# Mutating a minibinder against a CheW-like domain

The starting design was a 63-residue minibinder directed at a CheW-like domain-containing protein from Methylocystaceae. All structures and binding effects described here came from computation, not from measurement.

Target sequence: MTQTQRDANGRRRQGDTGKEQSRNFTIKVRGQTFGLPVECVKTIFHIEQVTPVPLAPREIAGLANLRGRIVTALRLDRCLDIDEGDRSDSNLAVCIEHNGERYALLIDETGDVVTCEEDDRILCPTHVGQQFVDATNACYRLDDDFLPILDIAALVRRLSRPGESGGRDGHSRDASRGVD

Starting design: SNRIRELMKQQVFPEKDLKVAILRHVGYYIIVFEQGKNIRVVPKAFERFSQAEKEFYRLTAKI

Modelled complex:
């Protein structure tokens, strides 16, 4: 057990049963390429104005208008704890949808749609920080590089619950909130 | 909830192309003015809905 692929289905022969593929839209943030599941991506746009929100965590750039709707703009570099270095001049954003809500992820560049095969799944590099690990749910080898896949659900969940209500709005632990 | 932003209350003023809303945003309540494509946020976050609602009524009464 020198390596356990947390995301691999280790007993499957990916080559033979391996129509197991995922399609991911690539983006670049602070020089690192990430994948977004294509089914989450709605559009690419430039934000005209980001309006700050008081007391928002540093991962929140603010509110933006996307075709007449307010969306929360997220500093993806800060969500991943890779925002060291020069500031981005870009207001480029990818609009993603999660549970019927739309969010704008601030990015540096867009890429292409790539097909990722389970045979190429690997563990993410060990030198990345915990926020990076917590925000990704898969990593694929690409030639001389790695493609971590963003876990949108985890990212949204972390930011939507800054320790206030552990699952109260979501589910079954409502009664336990008053106990502790 | 699994949402970073939730609409809690709103009032529309069509003659002014204006919407005023209370949003629950990342564990705080904020008041947002939306006019056309312009977004303004009251520069105070409230810990409780009732606090935001009191300010909401104060601000909208002036409209």
């Amino acid at each position: 057990m020198t390596q356990t692929q947390r995301d691999a289905n280790g007993r499957r022969r990916q080559g033979d049963t391996g129509k197991e593929q995922s399609r991911n839209f690539t983006i670049k943030v602070r020089g690192q390429t990430f994948g977004l599941p294509v089914e989450c991506v709605k559009t690419i746009f430039h934000i005209e104005q980001v309006t700050p929100v008081p007391l928002a965590p540093r991962e929140i750039a603010g509110l933006a208008n996307l075709r007449g709707r307010i969306v929360t703009a997220l500093r993806l570099d800060r969500c991943l704890d890779i925002d060291e270095g020069d500031r981005s001049d870009s207001n480029l954003a990818v609009c993603i949808e999660h549970n019927g809500e739309r969010y704008a992820l601030l990015i540096d560049e867009t890429g292409d749609v790539v097909t990722c095969e389970e045979d190429d799944r690997i563990l993410c590099p060990t030198h990345v920080g915990q926020q990076f690990v917590d925000a990704t749910n898969a990593c694929y080898r690409l030639d001389d590089d790695f493609l971590p896949i963003l876990d949108i659900a985890a990212l949204v969940r972390r930011l939507s619950r800054p320790g206030e209500s552990g699952g109260r709005d979501g589910h079954s632990r409502d009664a336990s909130r008053g106990v502790d | 909830s699994n949402r970073i932003r939730e609409l809690m209350k709103q009032q529309v003023f069509p003659e002014k192309d204006l919407k005023v809303a209370i949003l629950r945003h990342v564990g705080y309540y904020i008041i947002v003015f939306e006019q056309g494509k312009n977004i303004r946020v009251v520069p105070k976050a409230f810990e409780r809905f009732s606090q935001a609602e009191k300010e909401f009524y104060r601000l909208t009464a002036k409209i």

The binder laid several strands across a largely nonpolar stretch of the target. Binder Ile39 sat among target Thr51, Leu63, Ala64, Asn65 and Ile70, while binder His25, Val26, Tyr28, Ile30, Val41 and Ala45 covered target Val53, Pro54, Leu55, Pro57 and Ile60 between them. Near the binder's N-terminus, Ile4 reached toward target Tyr103 and the helix carrying Val156 and Leu159, and the flanking Arg3 and Arg5 formed salt bridges with target Glu101.

Each mutant was built on the best design so far, the incumbent, and compared with it. Mutations always refer to binder residues.

## 1. Ile39→Ser

Ile39→Ser was predicted to be strongly unfavorable for binding. On the binder's fourth strand, isoleucine had made a backbone hydrogen bond to target Thr51 and nestled against Thr51, Leu63, Ala64, Asn65 and Ile70. With serine, the binder could not be placed reliably. Serine has the same backbone groups, so the likely cause was the loss of nonpolar bulk. The starting design remained the incumbent.

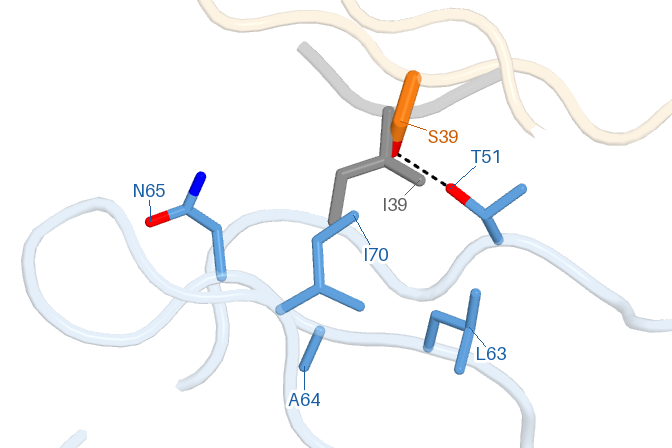
Ile39→Ser beside target Thr51, Leu63, Ala64, Asn65 and Ile70, with the old side chain gray, the new one orange and target residues blue. Only one of the repeated predictions is pictured each time, with dashes for its possible hydrogen bonds; the text counts only contacts that most of the models share.

## 2. Ala45→Gln

Ala45→Gln was probably a much worse binder, by the prediction. Alanine, on the fifth strand, had touched target Pro54 and Leu55, whereas glutamine kept only Leu55. A long polar side chain may fit poorly where a methyl group could sit close to the proline ring. Ala45 was retained.

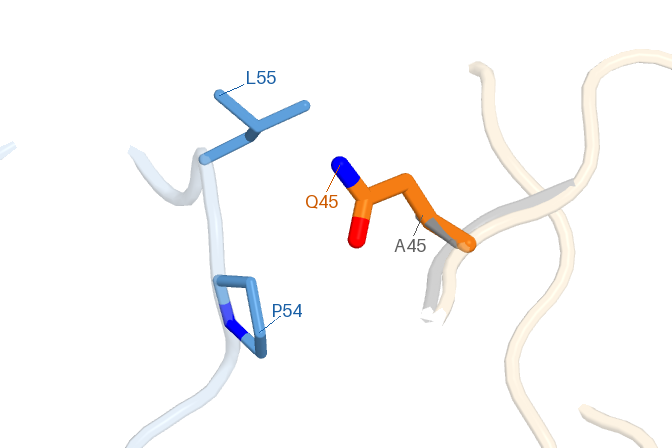
Ala45→Gln near target Pro54 and Leu55, with the old binder laid onto the new pose.

## 3. Val26→Lys

The predicted affinity with Val26→Lys trailed far behind the incumbent's. This loop valine had rested on target Pro57 and Ile60, and the lysine mutant had no dependable binding arrangement. Bringing a charge against those nonpolar residues plausibly cost hydration with little in return. Val26 stayed.

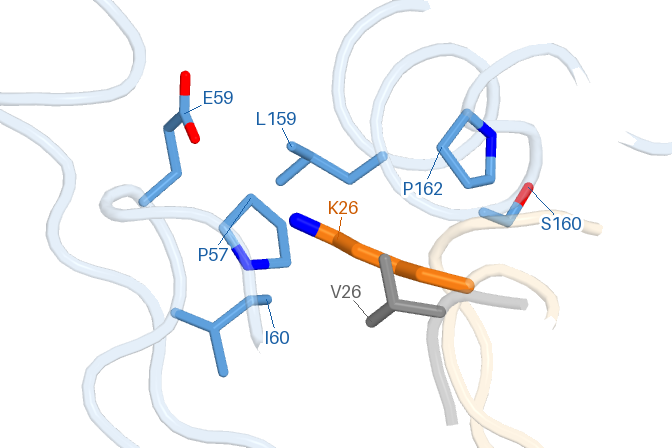
Val26→Lys laid onto the earlier pose, near target Pro57, Glu59 and Ile60.

## 4. Tyr28→Arg

The Tyr28→Arg mutant was a keeper, expected to bind the target better. Both side chains lay against target Leu55 from the binder's third strand, so the contacts did not explain the gain. Arginine can offer its methylene groups to a leucine while leaving its charged tip in water, which may have made it compatible here. This mutant became the incumbent.

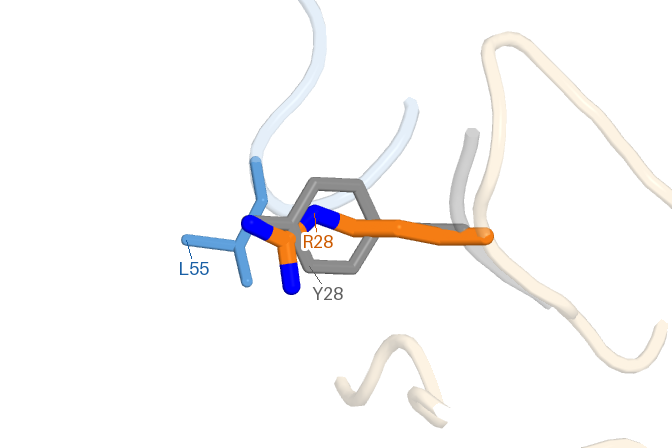
Tyr28→Arg beside target Leu55.

## 5. Glu34→Arg

According to the model, Glu34→Arg likely diminished binding severely. Glutamate, on the third strand, had leaned on target Ile70, and with arginine no trustworthy complex emerged. The mutation reversed the charge and lengthened the side chain, but the old contact did not reveal which mattered. Glu34 was kept.

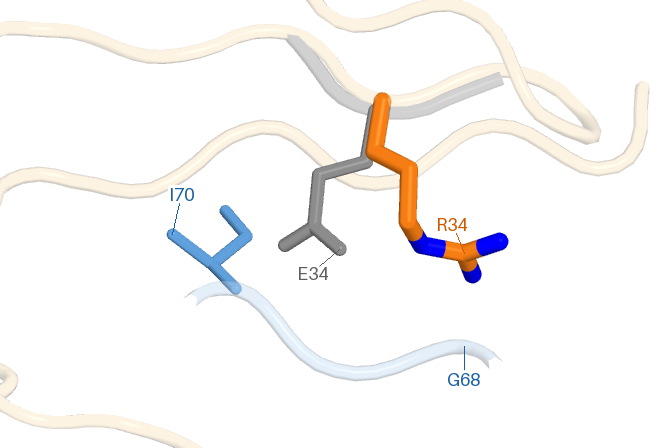
Glu34→Arg laid onto the earlier pose, near target Gly68 and Ile70.

## 6. Ile4→Leu + Arg5→Phe

Ile4→Leu + Arg5→Phe was computed to be unfavorable. Leucine, in the N-terminal loop, kept target Thr72, Tyr103, Leu159 and Ser160 but lost Leu74 and Val156. On the first strand, Phe5 gave up arginine's contact with target Ile70 and salt bridge to Glu101, settling instead against Val53, Ile60, Leu63 and Thr72.

Binder His25 gained target Pro57 but lost Val53 and its hydrogen bond to Thr72, suggesting that the new ring competed for its space. Binder Arg3 also lost its hydrogen bond to the backbone of target Asn99. The two mutations could not be judged separately, and neither was kept.

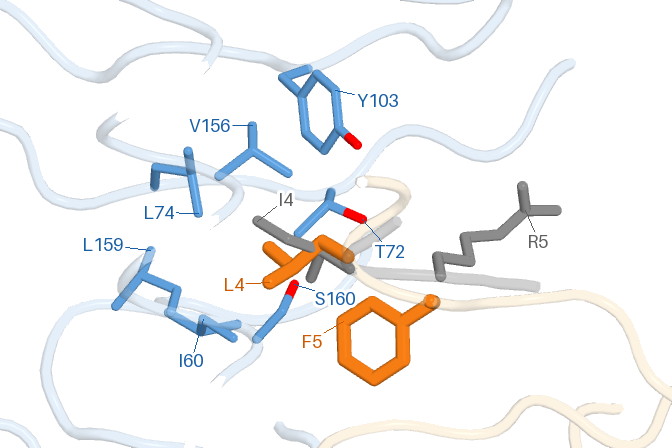
Ile4→Leu + Arg5→Phe with target Ile60, Thr72, Tyr103 and Leu159 among the surrounding residues.

## 7. Ile4→Phe + Val26→Ile

Ile4→Phe + Val26→Ile was modelled as a probably far weaker binder. Phe4 kept most of isoleucine's neighbors, traded target Ser160 for Ile60 and made a backbone hydrogen bond to Glu101. Ile26 held target Ile60 but exchanged Pro57 and Pro162 for Ser160. Meanwhile, binder Arg3 lost its polar links to target Asn99 and Glu101. The added bulk may have displaced the N-terminal loop, though neither mutation could be singled out. The pair was dropped.

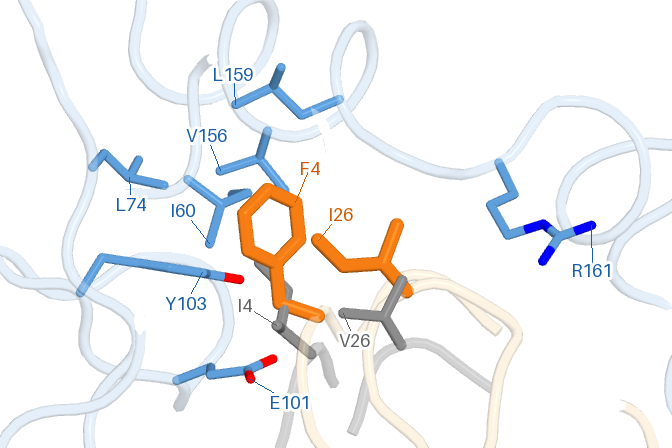
Ile4→Phe + Val26→Ile near target Ile60, Glu101, Tyr103 and Leu159.

## 8. Pro43→Trp

The computed affinity with Pro43→Trp fell well short of the incumbent's. This loop proline had only grazed target Pro54, yet the tryptophan mutant could not be positioned with confidence. Proline may have been shaping the binder's loop, or the indole may have lacked room. Pro43 was retained.

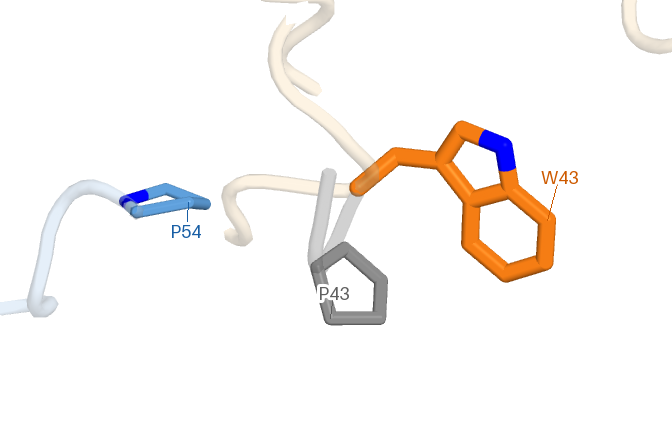
Pro43→Trp laid onto the earlier pose, beside target Pro54.

## 9. Asn2→Tyr + Ile4→Tyr

The Asn2→Tyr + Ile4→Tyr mutant was one to drop, predicted to bind much worse. Asn2 had skimmed target Val156, Arg157 and Ser160, and its replacement lay against Arg157. Tyr4 kept only target Thr72 and Tyr103, losing Leu74, Val156, Leu159 and Ser160. Binder Arg3 lost its hydrogen bond to target Asn99, and binder Val26 left target Ile60. A large, hydroxyl-bearing ring may have suited the nonpolar site at position 4 poorly, but Tyr2 could also have contributed.

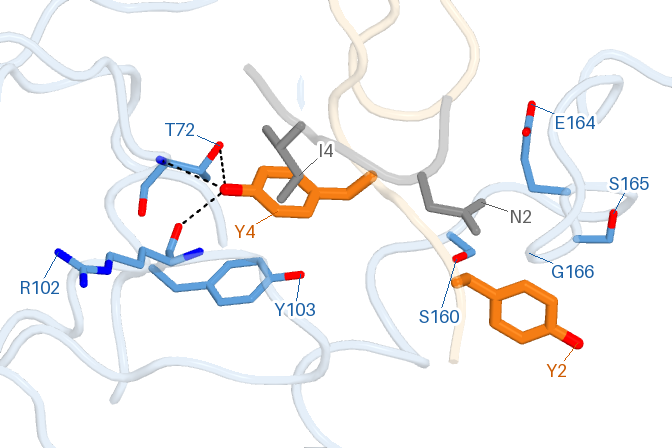
Asn2→Tyr + Ile4→Tyr near target Thr72, Arg102, Tyr103 and Ser160.

## 10. Arg3→Lys + Ile4→Val

The model indicated that Arg3→Lys + Ile4→Val likely enhanced binding. Lys3 only brushed target Glu101, without arginine's salt bridge or its hydrogen bond to Asn99. Val4 touched just Tyr103 and Leu159 from isoleucine's broad set of neighbors, but its backbone hydrogen-bonded to Glu101. Smaller side chains may have let the loop settle more comfortably, so a shorter contact list was no sign of a worse design. The credit belonged to the pair, and both entered the incumbent.

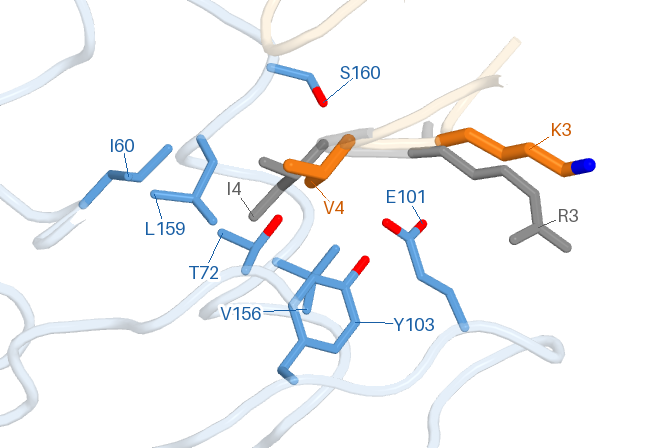
Arg3→Lys + Ile4→Val near target Glu101, Tyr103, Val156 and Leu159.

## 11. Arg24→Gln

Arg24→Gln was predicted to be unfavorable. Arg24, on the second strand, had formed a salt bridge with target Glu164 in the starting design, but had no lasting partner in the incumbent, and glutamine found none either. Direct contacts therefore did not account for the loss, although longer-range electrostatics might have. Arg24 stayed.

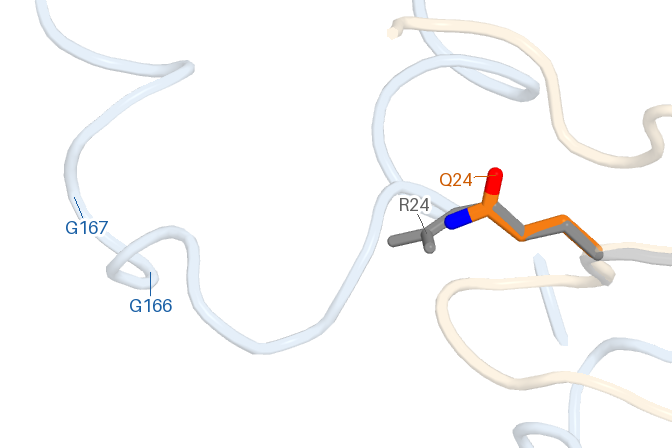
Arg24→Gln with target Gly166 and Gly167.

## 12. Glu34→Gln + Ile39→Phe

Glu34→Gln + Ile39→Phe was probably a far poorer binder, as modelled. Gln34 still touched target Ile70. Phe39 kept target Thr51, Leu63, Ala64 and Asn65 but lost Ile70, and its backbone hydrogen bond moved from Thr51 to Gln49. The whole binder shifted, with new backbone hydrogen bonds from binder Asn2 to target Ser160 and from binder Lys37 to target Asn65. The ring may have been too large for isoleucine's niche, though the lost charge at position 34 could also have mattered. Both mutations were discarded.

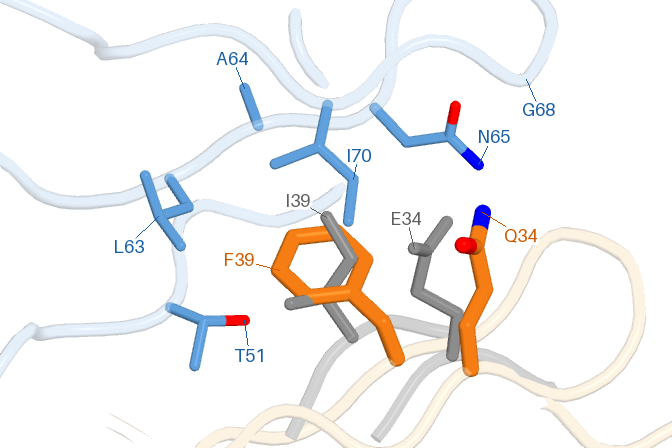
Glu34→Gln + Ile39→Phe near target Thr51, Leu63, Asn65 and Ile70.

## 13. Glu34→Trp

The modelled affinity with Glu34→Trp lagged far behind the incumbent's. Where glutamate had touched target Ile70, tryptophan spread across Gly68, Arg69 and Ile70, and the binder moved on the target. Every replacement tried here had removed the negative charge, so that charge may have been useful, although no salt bridge was seen and bulk could also have played a part. Glu34 remained.

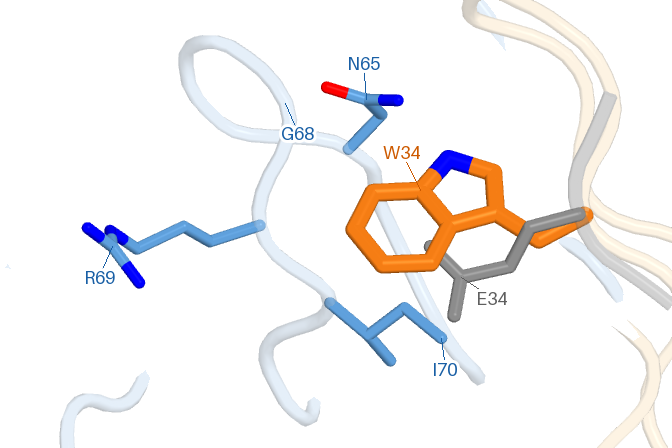
Glu34→Trp beside target Asn65, Gly68, Arg69 and Ile70.

## 14. Ile30→Ser + Ala45→Val

The Ile30→Ser + Ala45→Val mutant was dropped, with much weaker binding expected. Ile30, on the third strand, had covered target Val53, and Ala45 had met Pro54 and Leu55. No reliable placement was found for the mutant. Serine removed nonpolar surface, while valine added bulk where glutamine had already fared badly, so either could have been responsible.

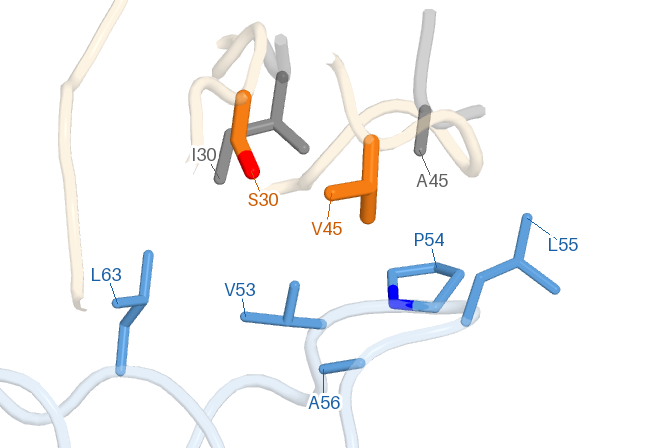
Ile30→Ser + Ala45→Val near target Val53, Pro54, Leu55 and Leu63.

## 15. Lys37→Asn

By the model's account, Lys37→Asn likely had little or no effect on binding. This loop lysine had made only glancing contact with target Glu48 and Asn65, and asparagine still brushed Asn65. The position appeared peripheral enough to accept either polar side chain. The incumbent kept Lys37.

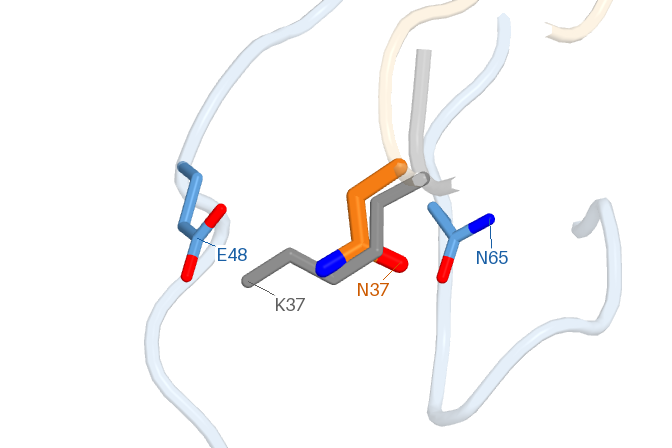
Lys37→Asn near target Glu48 and Asn65.

## 16. Arg28→Tyr

Arg28→Tyr was computed to be strongly unfavorable. The restored tyrosine lay against target Leu55, just as arginine had, so the contacts again offered no explanation. The preference for arginine had nevertheless held both before and after the mutations at positions 3 and 4. Arg28 stayed.

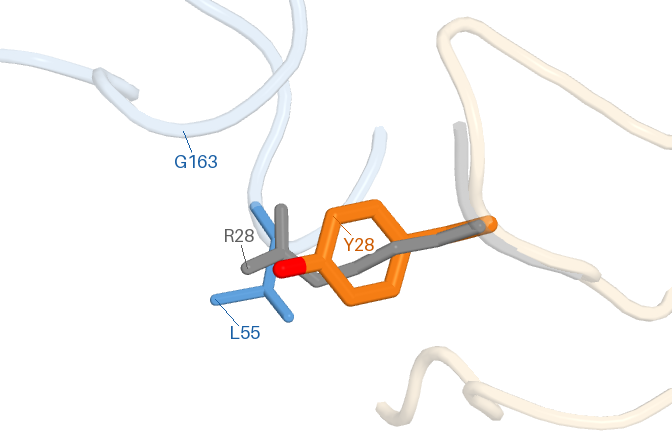
Arg28→Tyr with target Leu55 and Gly163.

## 17. Val4→Phe

Val4→Phe was probably a much worse binder, according to the calculation. Phenylalanine kept target Tyr103 and Leu159 and added Ile60, Thr72, Leu74, Val156 and Ser160, but valine's backbone hydrogen bond to Glu101 disappeared. The earlier Phe4 mutant had made that bond and still done poorly, so ring bulk seemed a more consistent explanation than the bond alone. Val4 was retained.

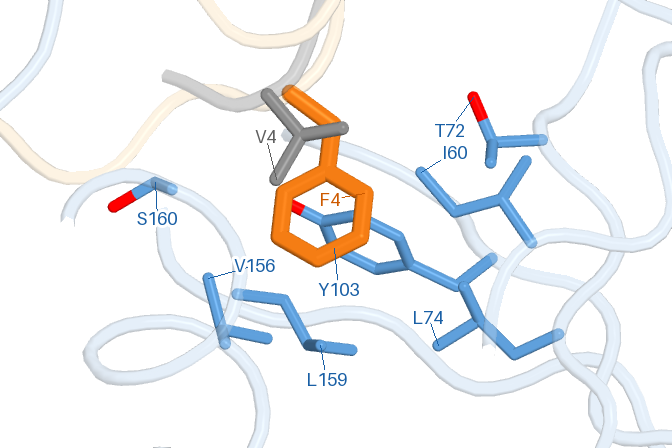
Val4→Phe with target Ile60, Thr72, Tyr103 and Leu159 among the surrounding residues.

## 18. His25→Phe

The predicted affinity with His25→Phe exceeded the incumbent's. Histidine, on the second strand, had rested against target Val53, Ile60 and Leu63 while hydrogen-bonding to Thr72. Phenylalanine made nonpolar contact with all of them. The binder shifted, bringing its Val4 against target Ser160 and letting its Arg5 hydrogen-bond to Thr72. A fully nonpolar ring probably suited this hydrophobic patch better, with Arg5 taking over as the threonine's polar partner. This mutant became the incumbent.

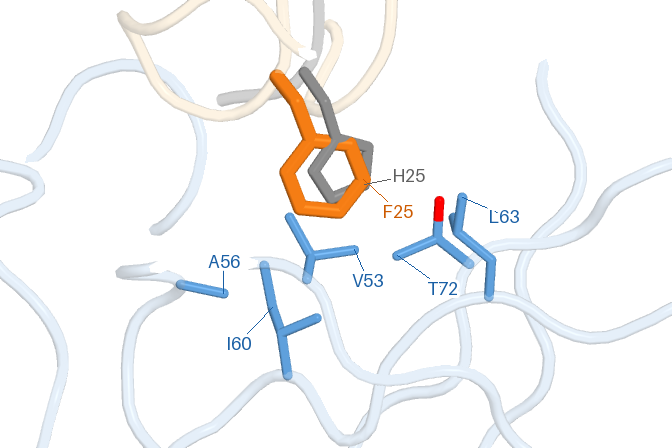
His25→Phe among target Val53, Ala56, Ile60, Leu63 and Thr72.

## The final design

The best design carried Arg3→Lys + Ile4→Val + His25→Phe + Tyr28→Arg. It was predicted to bind far better than the starting design, and its interface was modelled with confidence.

Final design: SNKVRELMKQQVFPEKDLKVAILRFVGRYIIVFEQGKNIRVVPKAFERFSQAEKEFYRLTAKI

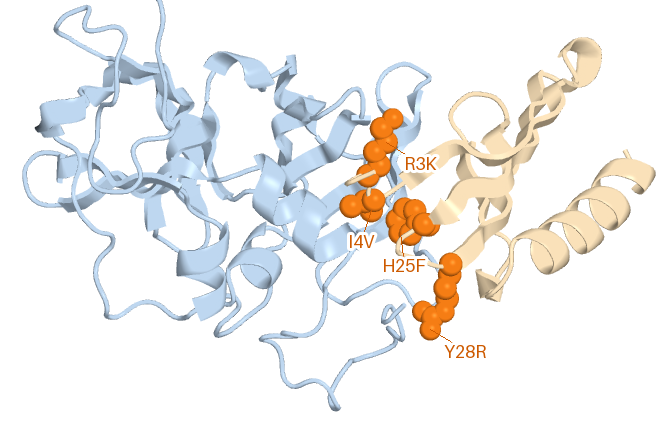
The final complex, with the target pale blue, the binder pale orange and the side chains that differ from the start as orange spheres.

## What the predictions favored for this target

The predictions favored nonpolar side chains of well-matched size across the main interface. Binder Phe25 covered target Val53, Ile60, Leu63 and Thr72, and binder Ile39 filled the niche by target Thr51, Leu63, Ala64 and Asn65 while hydrogen-bonding to Thr51 through its backbone. Small or branched nonpolar residues at binder positions 26, 30, 41 and 45 covered target Pro57, Val53 and Pro54, although position 41 was never varied.

At the binder's N-terminus, the favored arrangement was a compact Val4, introduced together with Lys3, against target Tyr103, Leu159 and Ser160. Beside it, binder Arg5 supplied a salt bridge to target Glu101 and hydrogen bonds to Thr72 and the Ile70 backbone. Binder Arg24, Arg28, Glu34 and Pro43 were also preferred over the alternatives tried, for reasons their contacts left unclear, while position 37 accepted lysine or asparagine.

The predictions argued against polar or charged replacements at binder positions 26, 39 and 45, and against aromatic rings at 4, 28, 34 and 43. Touching more of the target was not enough: an aromatic ring helped at position 25, where it replaced a ring of similar size facing a hydrophobic patch.